The target is a DUF6265 domain-containing protein from Arenimonas.

Target sequence: MPTTETLIRPACLAMLLLVAPCRAADTDPARPDLSWLVGDWCSPAGQTRIEEHWLLRGGVLLGLGASTRGDKLTDFEYTRIEPRGTGWVFIAQPGGAPPTEFAQADSHGQRVDFRNLAHDFPQRVSYWRDDTGLHAEIAGPGRDGEQRIGFDYTACPAD

Starting minibinder: MLILKAFASAFKNPAKQEKLRKALKENGVDPEKDVDPEVVDGLSEETKEKIYNQADMSREQVLLMVIFLQNLR

All structures and binding effects here are inferred by computation, not observed.

## Step 1: L4K and I67E

Binder L4, in the N-terminal loop, grazes target H119 to P122; I67, on helix 4, packs against target F121, Q147 and I149. Once both swaps are introduced, the predicted interaction weakens sharply. No reliable pose emerges, perhaps because glutamate is costly to bury against nonpolar side chains.

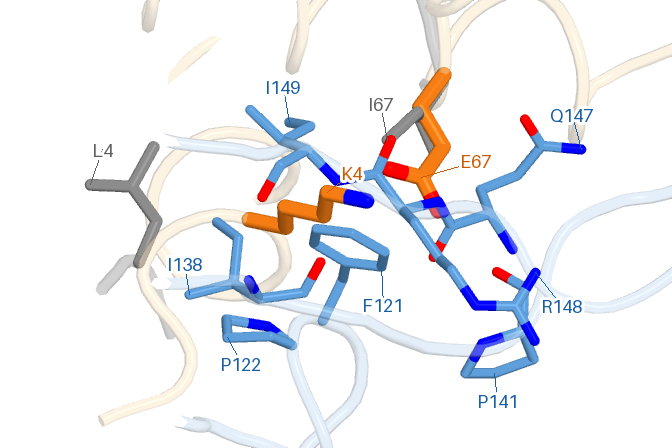
L4K and I67E overlaid on the earlier pose near target F121 and I149, with old side chains gray, new ones orange and target residues blue. In every panel, a dashed line is a polar contact in that particular model; some don't hold up in repeat predictions, and the text doesn't count them.

## Step 2: Y52K and E60M

Binder Y52, on helix 3, brushes target T48 and R69; E60, on helix 4, lies against target I50 and F151 and hydrogen-bonds to S67. With these swaps, the binder may well bind far less avidly. The pose becomes uncertain. Methionine cannot replace that hydrogen bond, though either swap could be responsible.

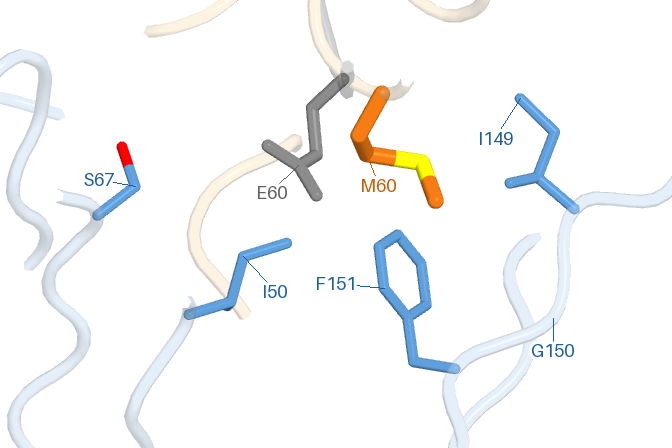
E60M beside target I50, S67 and F151.

## Step 3: Y52F and I67R

The same binder tyrosine loses its hydroxyl, and the isoleucine against target F121 and I149 becomes arginine. The pair is expected to weaken binding greatly. Again there is no dependable pose. Both charges have now been tried at 67, suggesting a need for nonpolar packing, though neither was tried alone.

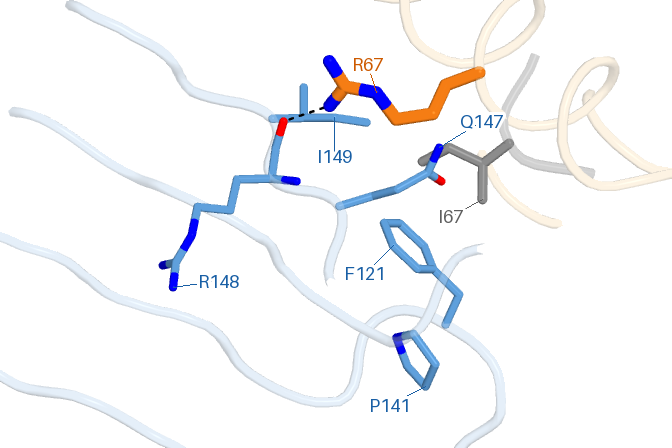
I67R beside target F121, Q147 and I149.

## Step 4: L2V and R59Q

Binder L2 lightly touches target E77 and I138, while R59, on helix 4, hydrogen-bonds to the target's G150 backbone. The variant should bind far less avidly than the running best. It has no convincing placement; glutamine may be too short to reach that strand.

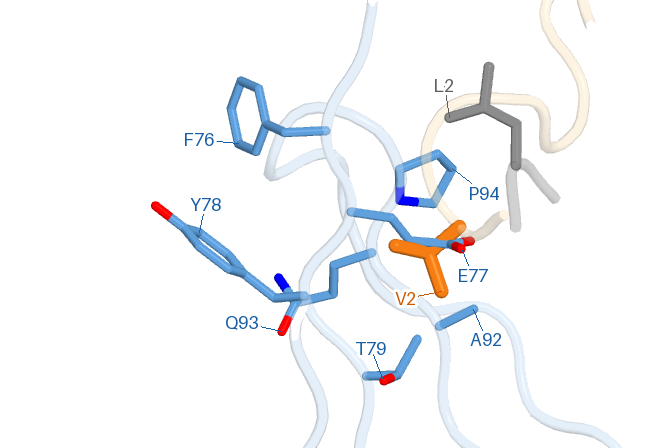
L2V overlaid on the earlier pose near target F76, E77 and T79.

## Step 5: I3Y and A6K

Binder I3 packs on target A92, F102 and P122, and its backbone bonds to E77; A6 has no lasting contact. These two swaps give a better predicted binder, and both are carried forward.

The pose shifts. Y3 now meets target F151, and K6 rests on target H119 and D120. Binder M1 gains a backbone bond to target Y127, and L2 settles on target G65 and A66. The gain plausibly comes from reseating the whole N-terminus against the strands.

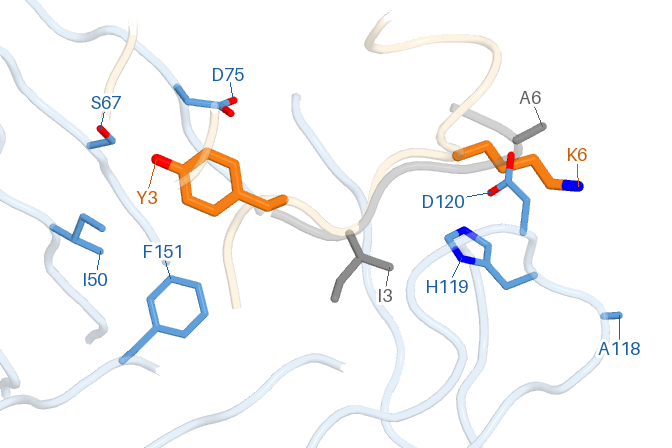
I3Y and A6K with target H119, D120 and F151.

## Step 6: N71Y and R73Q

Binder N71, on helix 4, bonds to the backbone of target P141 and R143 and packs on G142; R73 sits near the like-charged target R143. Once both are swapped, the modelled interaction strengthens, giving a new running best.

Y71 packs on target P141 and bonds to the P141 and D120 backbones, linking two loops, while neutral Q73 presumably relieves repulsion. Either could help. Binder K5 also gains a salt bridge to target D75, although K6 loses its contacts.

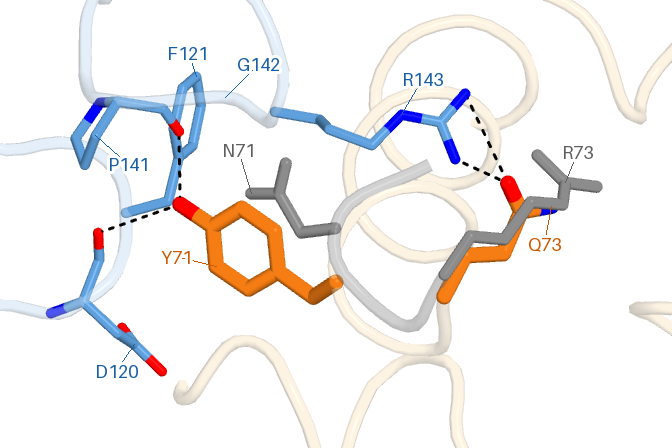
N71Y and R73Q near target D120, P141 and R143.

## Step 7: D36S and L63H

Binder loop residue D36 skims target Q147, and L63, on helix 4, packs on target I149. With these swaps, the binder may well be much less avid. S36 makes no stable contact. H63 still meets I149, but binder P37 leaves it, and binder Q70 loses its bond to the target's R143 backbone. A polar ring probably suits this greasy spot poorly.

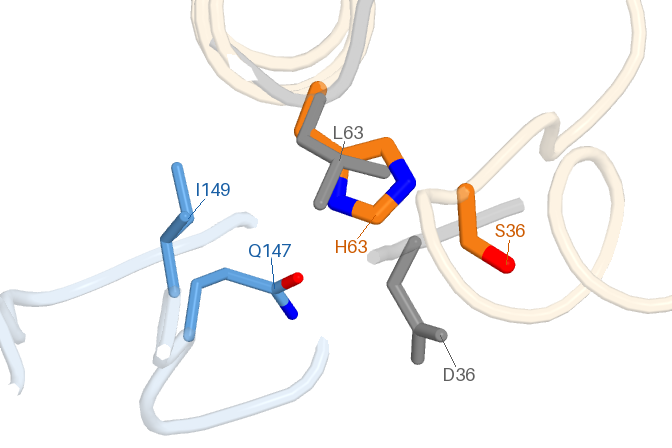
L63H and D36S beside target Q147 and I149.

## Step 8: D34E and R59Q

Binder loop residue D34 lies near another acid, target D144; R59 holds the target's G150 backbone. Swapping both is expected to weaken binding severely. No trustworthy pose results. R59Q is shared with step 4, which adds to the suspicion that the arginine matters.

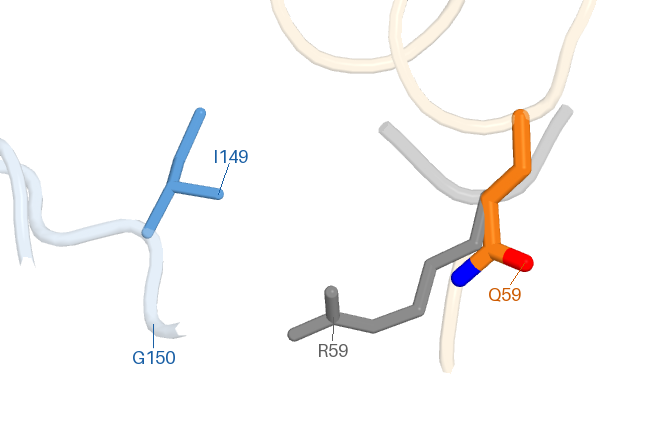
R59Q beside target I149 and G150.

## Step 9: L2D and R59E

Binder L2 now covers target G65, A66, S67, D75 and F76, with a backbone bond to E77; R59 still reaches target G150. This variant should bind much less avidly than the running best. Its placement is unresolved. Aspartate would bring charge into a packed site flanked by acids, and glutamate lacks arginine's hydrogen-bond donors.

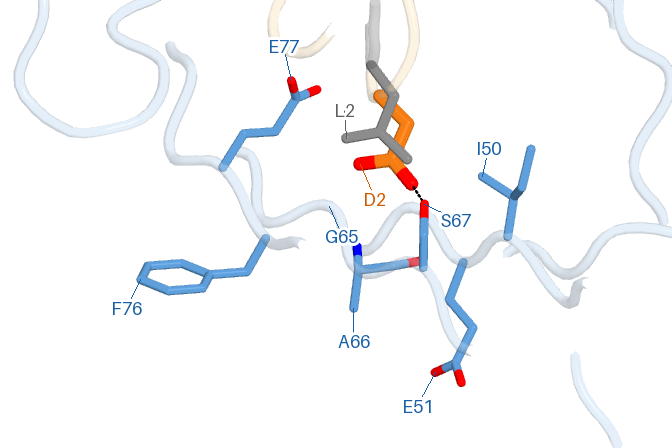
L2D among target G65, A66, F76 and E77.

## Step 10: K5N and Y71F

Binder K5 pairs with target D75 and packs on P94; Y71 is anchored at target D120 and P141. The prediction for the pair: a worse binder. N5 keeps P94 and trades the salt bridge for hydrogen bonds to target T100 and H119. F71 only brushes target P141 and G142, suggesting that the hydroxyl holds the ring in place. Binder Y3 also leaves target F151.

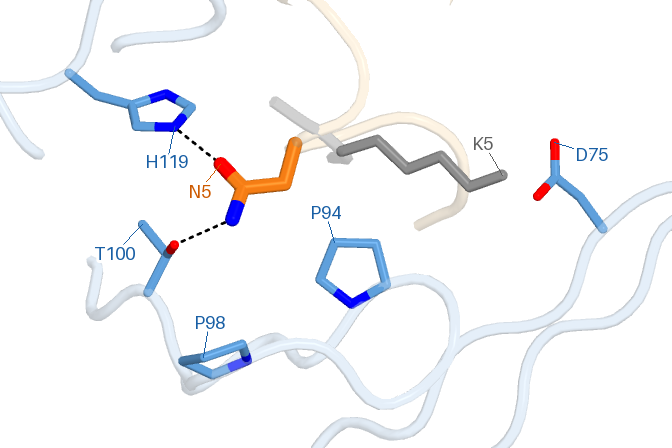
K5N near target D75, P94, T100 and H119.

## Step 11: F7Y and E60F

Binder F7, in the N-terminal loop, rests on target D120 and F121, and E60 on target I50 and F151. Once these swaps are made, the computed interaction weakens. The pose moves: Y7 bonds to target D75, F60 packs on target I138, I149 and F151, and binder M1 loses target V125 and Y127. The ring at 60 may crowd out the N-terminus, which also uses this surface.

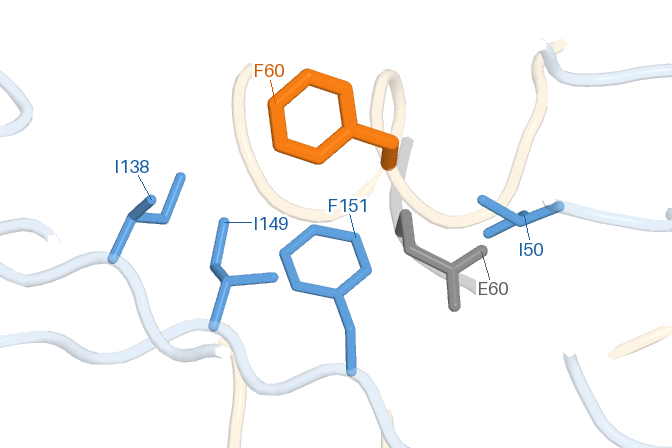
E60F among target I50, I138, I149 and F151.

## Step 12: P37D and Q61R

Binder P37, on helix 2, packs on target I149; Q61, on helix 4, just reaches target R69. With both swapped, binding may well be far weaker. There is no credible pose. A charge against I149 and an arginine facing R69 are both plausible liabilities.

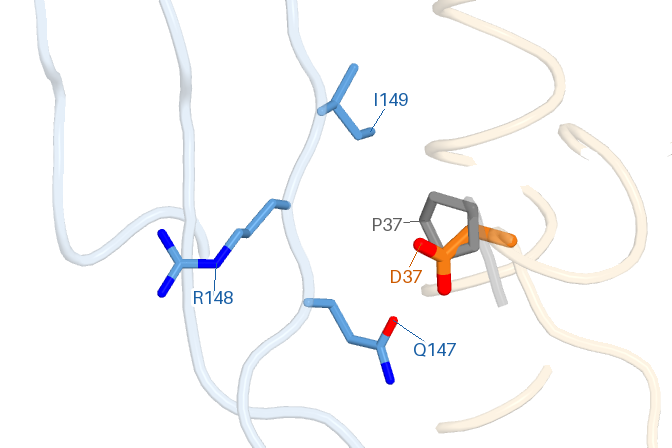
P37D beside target Q147, R148 and I149.

## Step 13: K5N and P37M

Binder K5 contacts target D75 and P94, and P37 contacts target I149. These swaps are expected to weaken binding substantially. N5 behaves as in step 10, and M37 packs on target Q147 and I149. However, binder R59 and Q70 lose their bonds to the target backbone, so the longer methionine may be displacing helix 4.

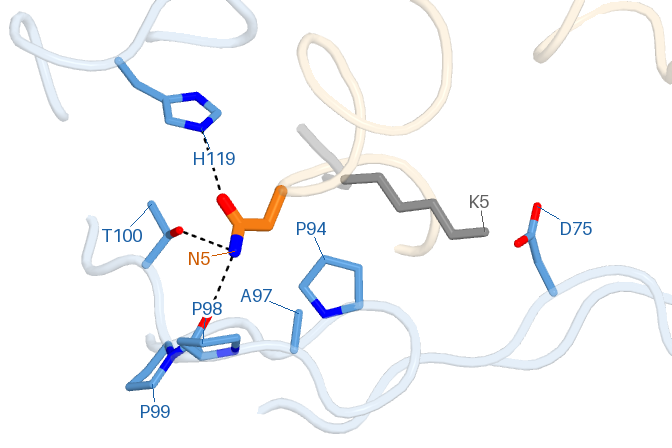
K5N with target P94, T100 and H119.

## Step 14: D34G and Q61H

Binder D34 still sits by target D144, and Q61 makes only glancing contact with target R69. This variant should bind more avidly than the running best, and both swaps are kept.

G34 has no regular target contact but removes the like-charge pairing. H61 hydrogen-bonds to target D75, which gives up its salt bridge to binder K5. Binder Q70 gains a bond to target Q147, M1 gains a backbone bond to target E52, and Y3 takes over from L2 at target E77. Less repulsion and added hydrogen bonding may both contribute.

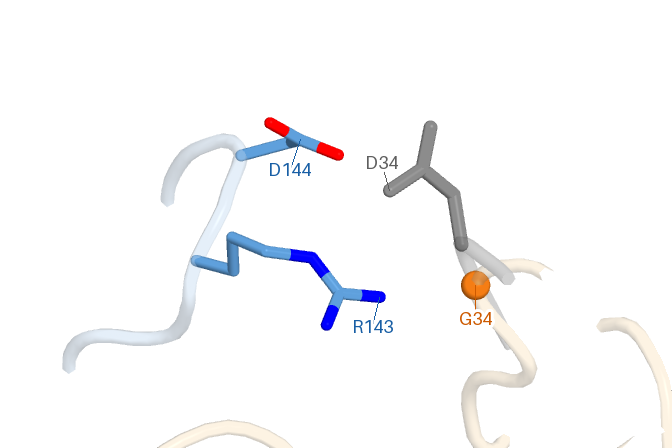
D34G near target R143 and D144.

## Step 15: D36E and Y71I

Binder D36 grazes target Q147, while Y71 packs on target P141 and bonds to its backbone. The swaps yield a worse predicted binder. E36 stays marginal, and I71 touches target G142 without a hydrogen bond, probably suffering the same shortcoming as phenylalanine. Binder P37 and Q70 also lose packing on target I149 and R143, respectively.

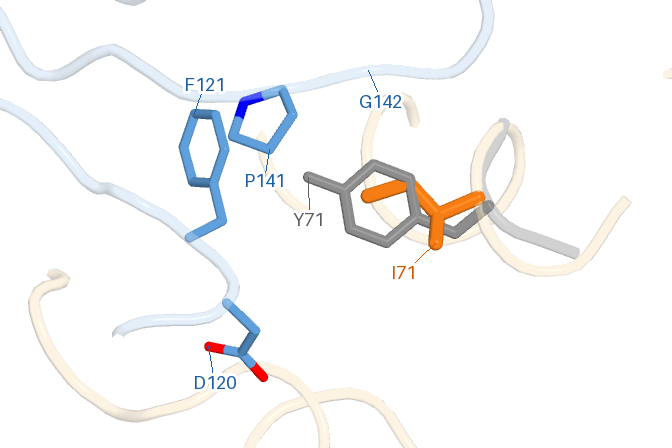
Y71I near target P141 and G142.

## Step 16: Y52A and D56S

Binder Y52 lightly contacts target R69, with which binder loop residue D56 forms a salt bridge. Once both are replaced, the predicted interaction weakens drastically. No pose is well defined. The missing charge pair is a likely cause, but every variant lacking Y52 has fared badly, so it may matter in ways its sparse contacts do not explain.

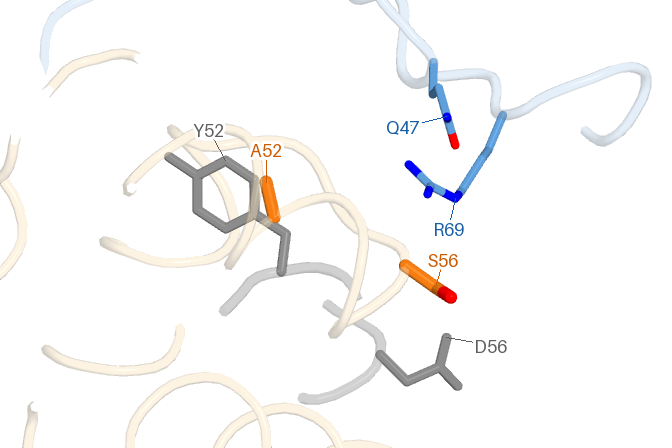
D56S and Y52A beside target Q47 and R69.

## Step 17: Q70K and Y71E

Binder Q70, on helix 4, packs and hydrogen-bonds with target R143 and Q147; Y71 holds target P141. With these swaps, the binder may well bind far less avidly. K70 gains a salt bridge to target D144 but leaves Q147, E71 scarcely reaches target P141 and G142, and binder M1 loses its bond to target Y127. The new charge pair apparently cannot offset those losses.

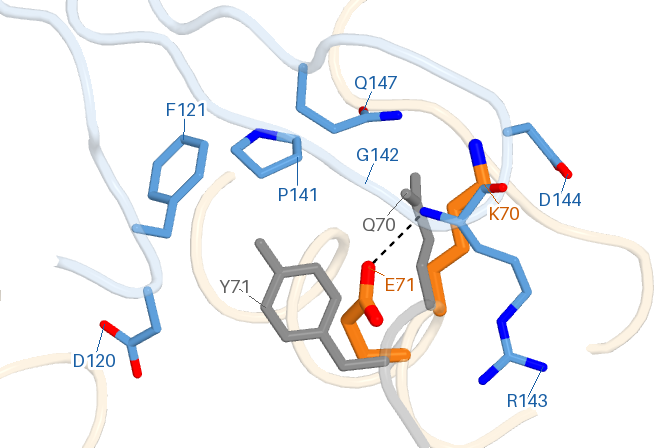
Q70K and Y71E near target P141, R143, D144 and Q147.

## What the target wants

The best design overall comes from step 14 and carries I3Y, A6K, D34G, Q61H, N71Y and R73Q. It has a confidently modelled interface and is predicted to bind far better than the start.

Final minibinder: MLYLKKFASAFKNPAKQEKLRKALKENGVDPEKGVDPEVVDGLSEETKEKIYNQADMSREHVLLMVIFLQYLQ

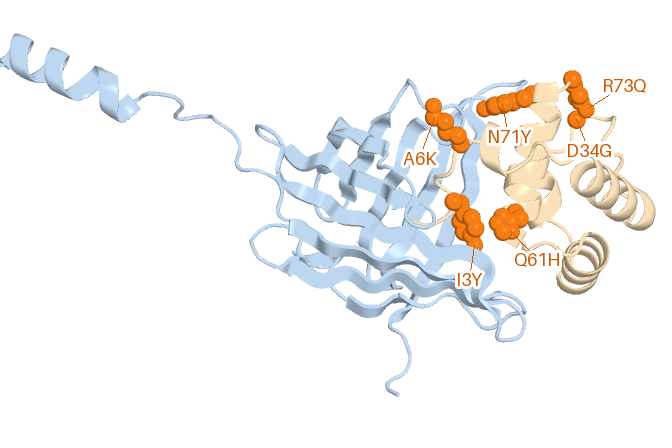
The final complex, with the target pale blue, the binder pale orange and the changed side chains as orange spheres.

Because the swaps came in pairs, individual preferences remain inferences. The predictions favor a binder whose N-terminus lies against the target's strands, with backbone hydrogen bonds and nonpolar or aromatic side chains at M1, L2, Y3 and L4. They also favor nonpolar cover for target F121 and I149, supplied by binder F7, P37, L63, L64 and I67.

Around this core, they favor polar partners that can reach their sites: binder D56 for target R69, R59 for the target's G150 backbone, H61 for target D75, and Q70 for target R143 and Q147. Binder 71 appears to want tyrosine, which both packs and donates a hydrogen bond at target P141. Binder E60 and Y52 seem worth keeping.

The predictions argue against charged or polar groups facing target I149, extra bulk at binder 37 or 60, and like charges beside target R143 and D144, where neutral binder Q73 and G34 are favored.